Designing a minibinder against an Arcanobacterium (deoxy)nucleoside triphosphate pyrophosphohydrolase

The target was a (deoxy)nucleoside triphosphate pyrophosphohydrolase from Arcanobacterium, or possibly one domain of it.

Target sequence: MAGVESENDVSEKIIRVSGGIFYQAGKILAAQRASGRDLAEYWEFPGGKIEAGESGREALYRELKEELQVEAEIGEFFARSTYRYSFGTVILDTYFCAWRSGDWKLHVHKELRWLAISELLTLQWAPADVPIIEKLLQEDFSAGIY

Starting binder sequence: NEEEEKEIEEIKKRMEELKEEVEKSKDKTIIKIYKNLKKHFPLVEGPHRKLTIRYLKRKLKKLEKAIKEEKQ

Here is the predicted structure of the unmutated complex.
């Protein structure tokens, strides 16, 4: 039912978010949201809000350490998604990431899952993440992009 | 939803129509695209049916183009 009334009253609030796309051994990392907010148990790319004074890359690096206890190399920008929720408009910037160290601890998320490209469509992705999934499906990973 | 069911059946039919040409092809790209179509087709039963249909249609069109170019 999203998208009918939320766009009229709260669309002015802008929430900038960074998300990380880990592509490793032909698979993409997906993270399941915990309960307690809208979209509980929906899947997303791990990351979080960009805070004042941070670049999107800096925010992503910080969030990955905080949420997953992972140190990652933040690589190429991939895509931006804009989605209007009842609580505000989310602008999601995504970057390819490479793991450098850390143990993938779940401090915030309910589950992490590594998915082959063919498996991405089996999960219920958060609306803001869906356009990113569509673009990933269009890419030719056999060309060695990452 | 009834329109989506028709689209899914059309995709399935086109894949079946192209099967023999793919089996006779020596082009690795044609073979790979078809294998991916077969592998991904069941995802029409997943949570992103509309996106899945668009994805499969794009792959099918790419397959048809590759087959046409091989025959020339």
């Amino acid at each position: 039912m999203a998208g009918v009334e939320s766009e009229n009253d709260v669309s002015e609030k802008i929430i900038r978010v960074s998300g990380g796309i880990f592509y490793q051994a032909g698979k993409i990392l997906a993270a399941q949201r915990a309960s307690g907010r809208d979209l509980a148990e929906y899947w997303e790319f791990p990351g979080g809000k960009i805070e004042a004074g941070e670049s999107g890359r800096e925010a992503l690096y910080r969030e990955l350490k905080e949420e997953l206890q992972v140190e990652a190399e933040i690589g190429e920008f991939f895509a931006r998604s804009t989605y209007r929720y009842s609580f505000g408009t989310v602008i999601l910037d995504t970057y390819f990431c490479a793991w450098r160290s850390g143990d993938w601890k779940l401090h915030v998320h309910k589950e992490l899952r590594w998915l082959a490209i063919s498996e991405l469509l089996t999960l219920q992705w958060a609306p803001a993440d869906v356009p990113i999934i569509e673009k990933l499906l269009q890419e030719d990973f056999s060309a060695g992009i990452y | 939803n009834e329109e989506e069911e028709k689209e899914i059946e059309e995709i399935k039919k086109r894949m079946e129509e192209l099967k023999e040409e793919v089996e006779k092809s020596k082009d690795k790209t044609i073979i790979k695209i078809y294998k991916n179509l077969k592998k991904h087709f069941p995802l029409v039963e997943g949570p992103h049916r509309k996106l899945t249909i668009r994805y499969l249609k794009r792959k099918l069109k790419k397959l048809e183009k590759a087959i046409k170019e091989e025959k020339q």

All the structures and outcomes that follow were computed, and none was measured in an experiment.

The first design made two replacements in the binder, K32N and Y55V, and predicted affinity increased. On the binder's second helix, Lys32 had only grazed the target's Ser142, whereas Asn32 rested against the target's Ile145. On the third helix, Val55 kept the contact that tyrosine had made with the target's Leu137, although the binder's Leu51 lost its own contact there. A compact hydrophobic side chain seemed to be enough beside Leu137, but either replacement could have brought the gain. Both went into the running best.

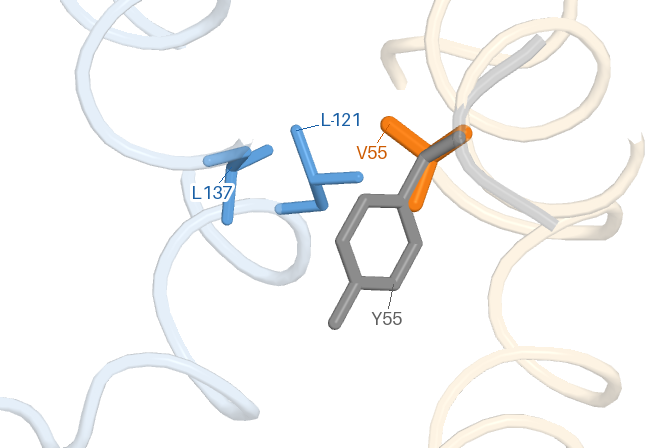
Y55V is shown with target Leu121 and Leu137, with the old side chain gray, the new one orange and the target's residues blue. Dashes in these pictures mark polar contacts in a single prediction; a bond that most other predictions lack is treated as absent in the text.

Next came H48I with K59F, which gave a poorer predicted binder. His48, in the binder's loop between those helices, had lain against the target's Leu121 and Trp125 and hydrogen-bonded to the backbone of Leu123 and Trp125. Isoleucine touched Leu121 and Gln124, but its side chain cannot form hydrogen bonds. On the third helix, Phe59 packed against the target's Phe141 and Tyr146, where lysine had merely brushed Tyr146. The binder's Pro47 and Leu51 also gained hydrophobic contacts. The extra packing may not have made up for the lost hydrogen bonds, and the design was dropped.

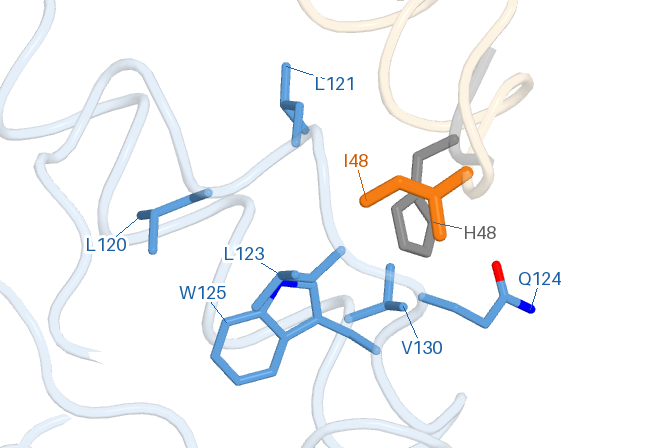
H48I is shown with target Leu120, Leu121, Leu123, Gln124, Trp125 and Val130.

With P47I and K59Y, the binder came out ahead in the prediction. In the loop, proline had contacted the target's Thr122 and Gln124, and isoleucine now met Leu123 and Gln124, perhaps a better hydrophobic match. Tyr59 traded lysine's faint contact with the target's Tyr146 for an equally faint one with Leu137. Meanwhile the binder's His48 let go of Trp125 but kept its hydrogen bond to Leu123. These contacts did not clearly explain the gain. Both replacements were carried forward.

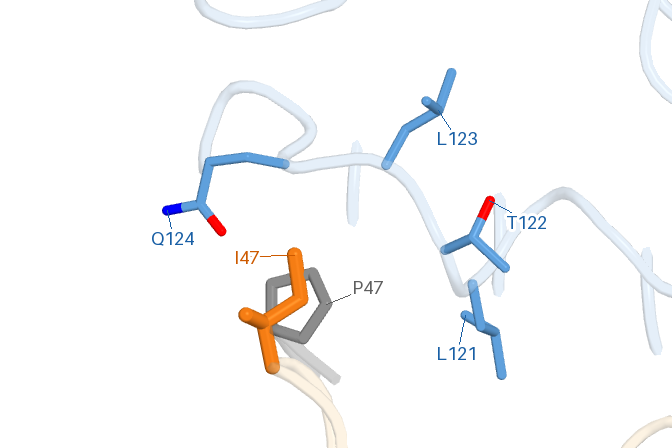
P47I is shown with target Leu121, Thr122, Leu123 and Gln124.

Combining N32S and V55P made predicted affinity decrease sharply. The variant had no reliable placement on the target, so no new contacts could be read. In the running best, Asn32 lightly touched the target's Gly144 and Tyr146, and Val55 sat against Leu137. Proline lacks the backbone hydrogen that a helix needs, so it may have distorted the third helix.

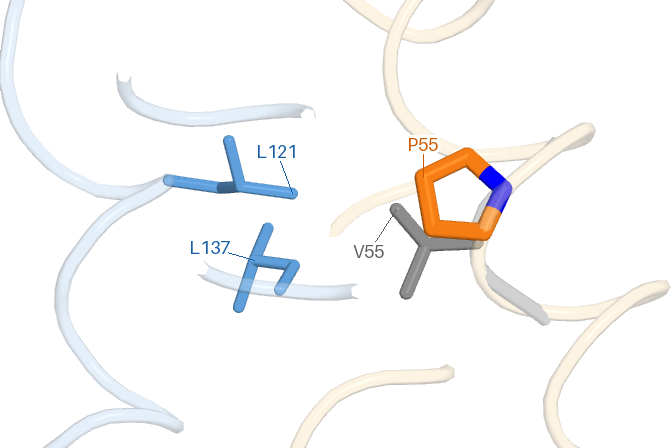
V55P is shown on the earlier design's pose, with target Leu121 and Leu137.

The design with N36W and I47R fell far behind in the prediction, again without a dependable binding position. Asn36, on the second helix, had just reached the target's Tyr146, and tryptophan added a good deal of bulk there. Arginine put a charge where Ile47 had packed against the target's Leu123 and Gln124. Either might have disturbed the fit.

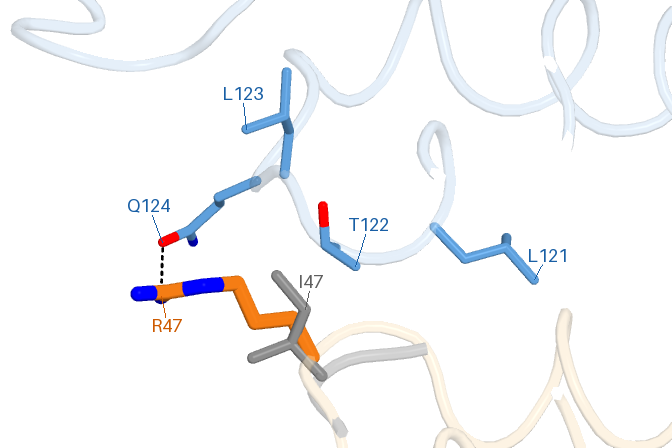
I47R is shown with target Leu121, Thr122, Leu123 and Gln124.

K39M together with R54Y produced a much poorer predicted binder, whose position on the target was uncertain. Lys39, on the second helix, had leaned on the target's Ser118. Arg54, on the third, had formed a salt bridge with the target's Glu134. Methionine keeps much of lysine's shape, but tyrosine cannot pair charges with a glutamate, which made the lost bridge the likelier cause.

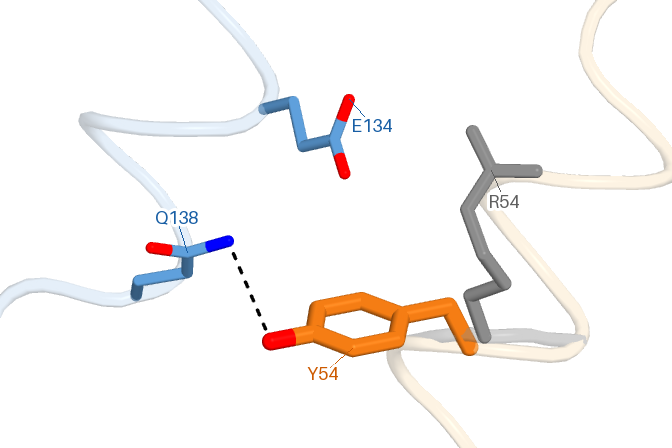
R54Y is shown with target Glu134 and Gln138.

When K28H was paired with L51K, predicted affinity decreased steeply and no convincing complex emerged. Lys28, on the second helix, had made no lasting contact with the target. Leu51, on the third, had been tucked against the target's Leu121 and Glu134. Lysine might seem a good partner for that glutamate, but it probably brought a charge into a spot better filled by a hydrocarbon side chain.

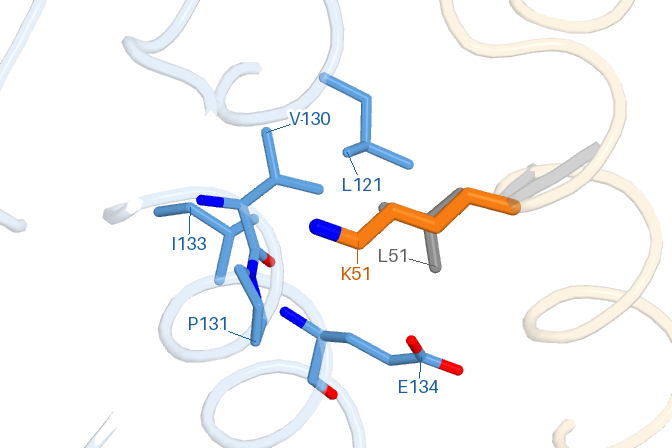
L51K is shown on the earlier design's pose, with target Leu121, Val130, Pro131, Ile133 and Glu134.

Another design joined K39A to I47R and came out far behind in the prediction, with its placement unresolved. Alanine removed most of the side chain that had touched the target's Ser118, and arginine again replaced the isoleucine beside Leu123 and Gln124. Arg47 had now fared badly with different partners, which cast suspicion on it, though it was never tested alone.

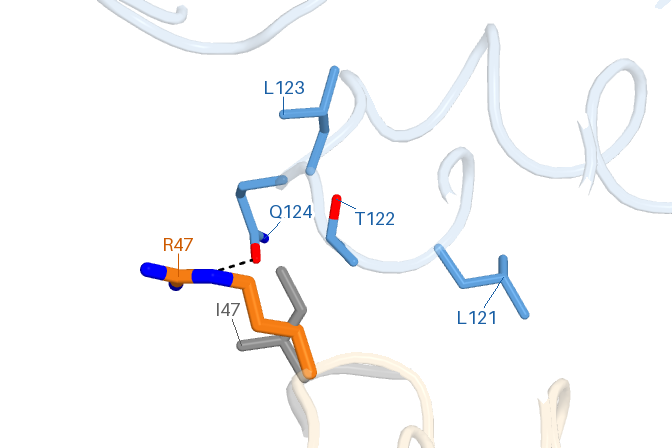
I47R is shown beside target Leu121, Thr122, Leu123 and Gln124.

R54F and V55A, neighbours on the third helix, made a far poorer predicted binder that could not be placed with confidence. Phenylalanine removed the charge that had paired with the target's Glu134, and alanine offered less surface than valine to Leu137. Both sit well in helices, so lost interactions seemed a more likely explanation than a damaged fold.

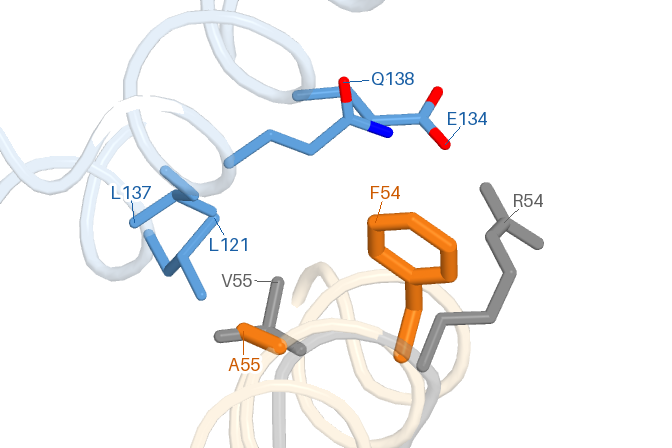
R54F and V55A are shown with target Leu121, Glu134, Leu137 and Gln138.

For H48E with V55H, the decrease in predicted affinity was also large, and there was no trustworthy structure of the complex. His48 had packed against the target's Leu121 and bonded to the backbone of Leu123. Glutamate has no ring and, when charged, cannot donate a hydrogen bond. Histidine at 55, in turn, put a polar group where valine had met the target's Leu137. Both were plausible mismatches.

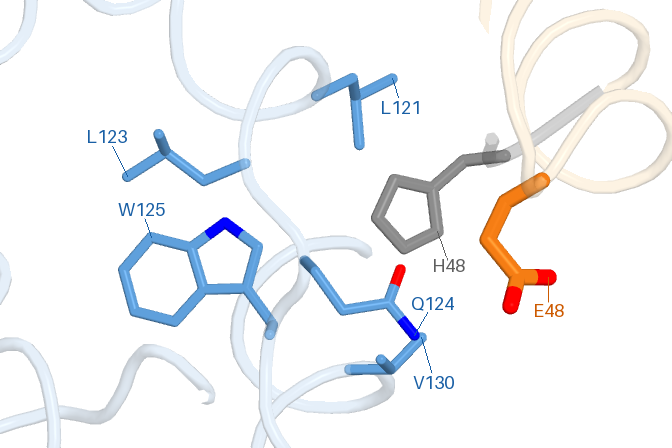
H48E is shown on the earlier design's pose, with target Leu121, Leu123, Gln124, Trp125 and Val130.

Y59V and K62R, further along the third helix, left the binder far behind in the prediction and without a settled position. Tyr59 had only skimmed the target's Leu137, and Lys62 its Gln138. Valine is much smaller than tyrosine, while arginine preserves lysine's charge. Such light contacts did not explain so large a loss.

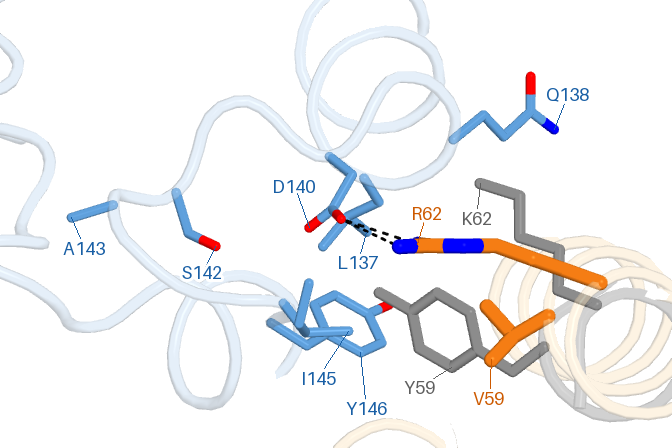
K62R and Y59V are shown with target Leu137, Gln138, Asp140, Ser142, Ala143, Ile145 and Tyr146.

The pair H40M and L51I yielded a better predicted binder. On the second helix, Met40 lay against the target's Ser118, as histidine had. Ile51 likewise kept leucine's contacts with the target's Leu121 and Glu134. With the partners unchanged, the gain may have come from a subtler fit of flexible methionine or branched isoleucine. This design became the running best.

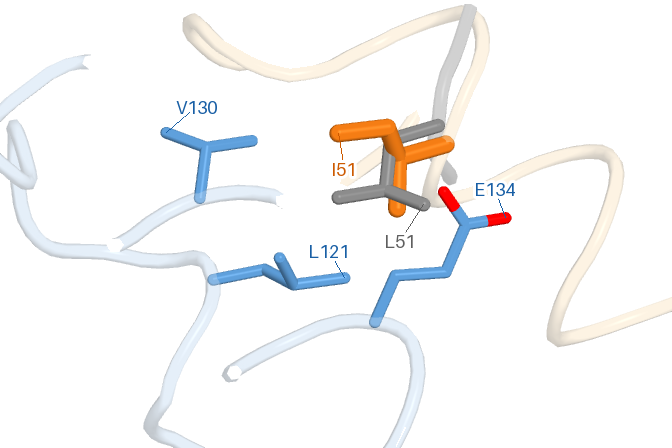
L51I is shown with target Leu121, Val130 and Glu134.

After K24S and Y59K, predicted affinity decreased. Position 24, on the first helix, had no persistent target contact either way. In the running best, Tyr59 now hydrogen-bonded to the backbone of the target's Ser142 and packed against Ala143. Lysine bonded to the backbone of Leu137 instead. The binder's Met40 gained a contact with Leu137, but its Lys62 lost a salt bridge that the running best made with the target's Asp140. Tyrosine may have helped to seat this end of the helix, and it was retained.

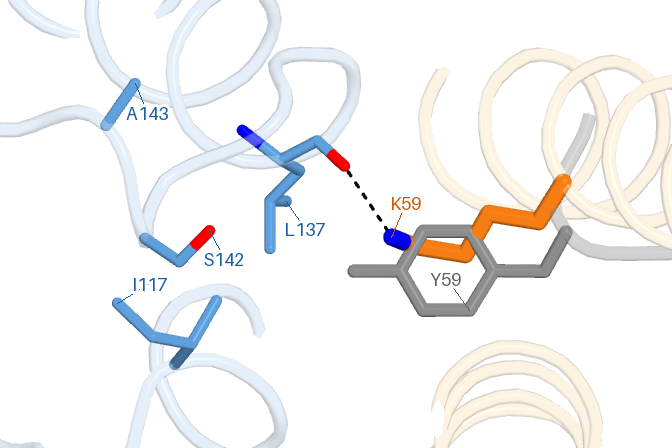
Y59K is shown with target Ile117, Leu137, Ser142 and Ala143.

I33L and N36F, both on the second helix, left predicted affinity about the same. Leu33 gave up isoleucine's slight contact with the target's Ala143. Asn36 had only brushed the target's Ser118, Ser142 and Ala143, whereas Phe36 packed against Ile117, Ser118 and Ile145. There was apparently room for a ring here, but the added packing brought no net benefit in this pair, so neither replacement was kept.

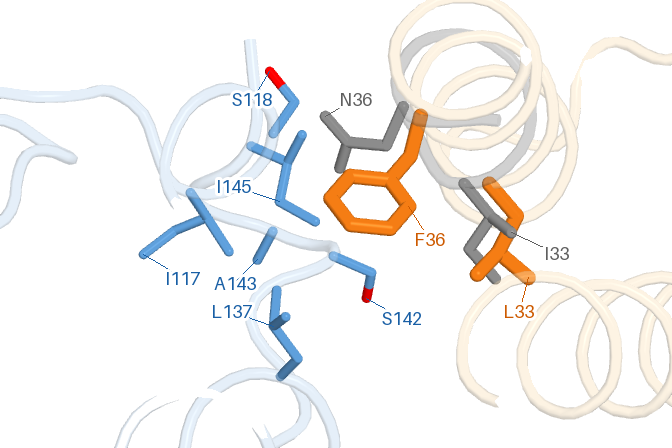
N36F and I33L are shown with target Ile117, Ser118, Leu137, Ser142, Ala143 and Ile145.

A design carrying L43I and R54Q was a much poorer predicted binder. On the second helix, Ile43 preserved leucine's contacts with the target's Leu121 and Thr122. Neutral Gln54, however, made no steady contact where arginine had paired with the target's Glu134. With the packing at 43 retained, this was the clearest hint that the salt bridge mattered.

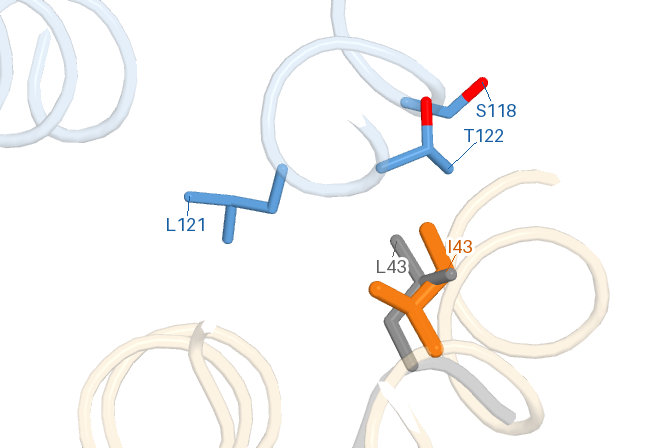
L43I is shown with target Ser118, Leu121 and Thr122.

With L43D and R54N, predicted affinity decreased greatly. Asp43 only grazed the target's Ser118, Leu121 and Thr122, and a short, charged side chain was probably a poor substitute for leucine against Leu121. Asn54 scarcely reached the target's Glu134 and had no charge to offer it. The bridge from the binder's Lys62 to Asp140 disappeared as well.

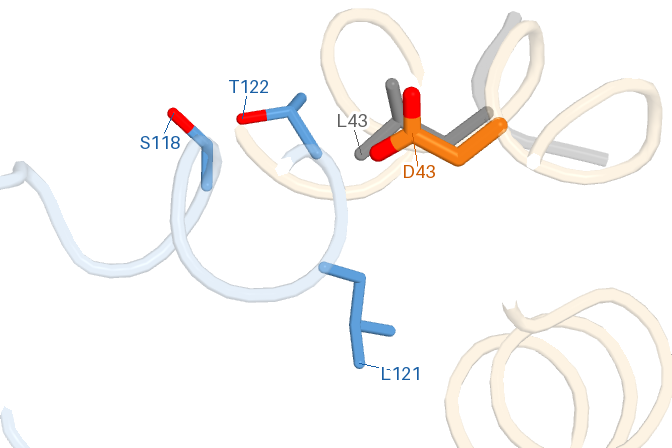
L43D is shown with target Ser118, Leu121 and Thr122.

L43K combined with Y59F came out far behind in the prediction. Lys43 still touched the target's Thr122 but lost Leu121. Phe59, lacking tyrosine's hydroxyl, made no hydrogen bond to the target's Ser142, left Ala143 and just brushed Leu137. The binder's Ile51 picked up the target's Val130, while Lys62 again lost Asp140. The losses at either replaced position could have been responsible.

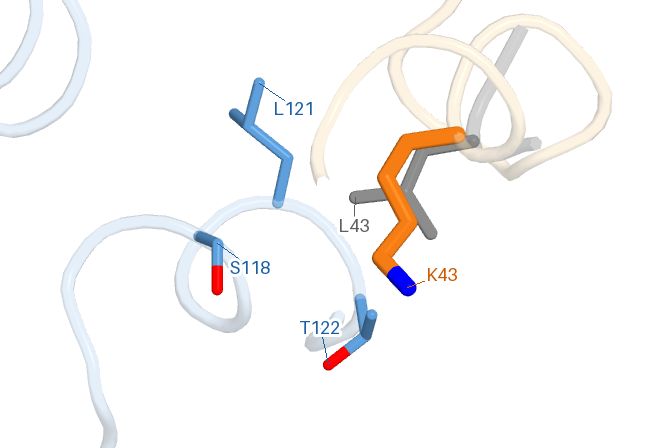
L43K is shown with target Ser118, Leu121 and Thr122.

M40Y alongside Y59K gave a far poorer predicted binder. Tyr40 kept the contact with the target's Ser118 and added Leu137, and Lys59 again bonded to the backbone of Leu137 in place of Ser142. The binder shifted on the target, its Ile51 gaining Val130 and its Val55 gaining Gln138. At the same time, its Leu43 came away from Leu121 and Thr122, and Lys62 from Asp140. Since Y59K had cost less with K24S, the bulky ring at 40 may have pushed the binder out of position.

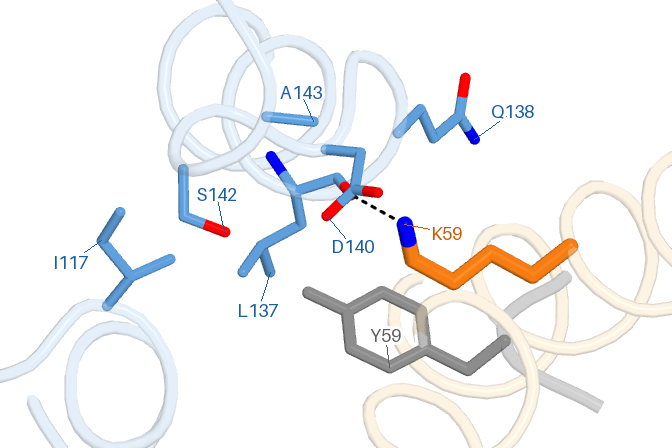
Y59K is shown with target Ile117, Leu137, Gln138, Asp140, Ser142 and Ala143.

The best design overall was the one that introduced H40M and L51I, on top of K32N, Y55V, P47I and K59Y. It was a far better predicted binder than the start, and its interface was modelled with confidence.

Final binder sequence: NEEEEKEIEEIKKRMEELKEEVEKSKDKTIINIYKNLKKMFPLVEGIHRKITIRVLKRYLKKLEKAIKEEKQ

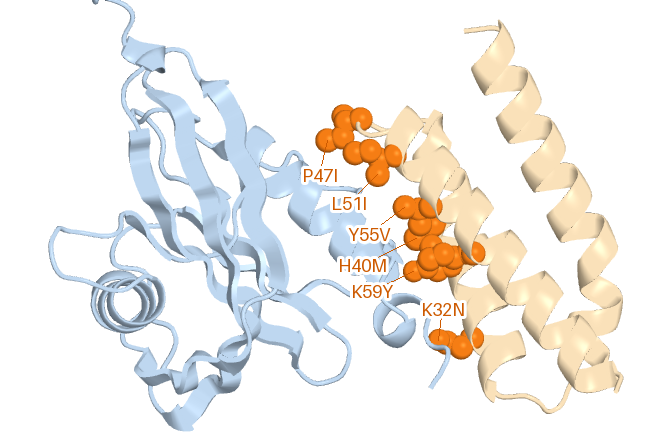
The whole final complex is shown with the target pale blue, the binder pale orange and the side chains that differ from the start as orange spheres.

Because replacements always came in pairs, the preferences at single positions remained inferences. At the centre of the interface, the predictions favored aliphatic binder side chains: Leu43 and Ile51 around the target's Leu121, Val55 against Leu137, and Ile47 beside Gln124. They also favored Met40, with Lys39 next to it, against the target's Ser118.

Around that packing, the predictions favored polar binder residues with specific target partners. These were Arg54 for Glu134, Lys62 for Asp140, and hydrogen bonds to the target's backbone from His48 at Leu123, Arg58 at Gln138, Tyr59 at Ser142, and Asn32 at Ala143 and Gly144. Nearby, the binder's Thr29 rested on the target's Ile145.

The predictions argued for avoiding charges at binder positions 43, 47 and 51, proline, alanine or histidine at 55, and tyrosine at 40. They also went against giving up the positive charge at 54 or the hydrogen-bonding rings at 48 and 59, even where new hydrophobic contacts appeared in exchange.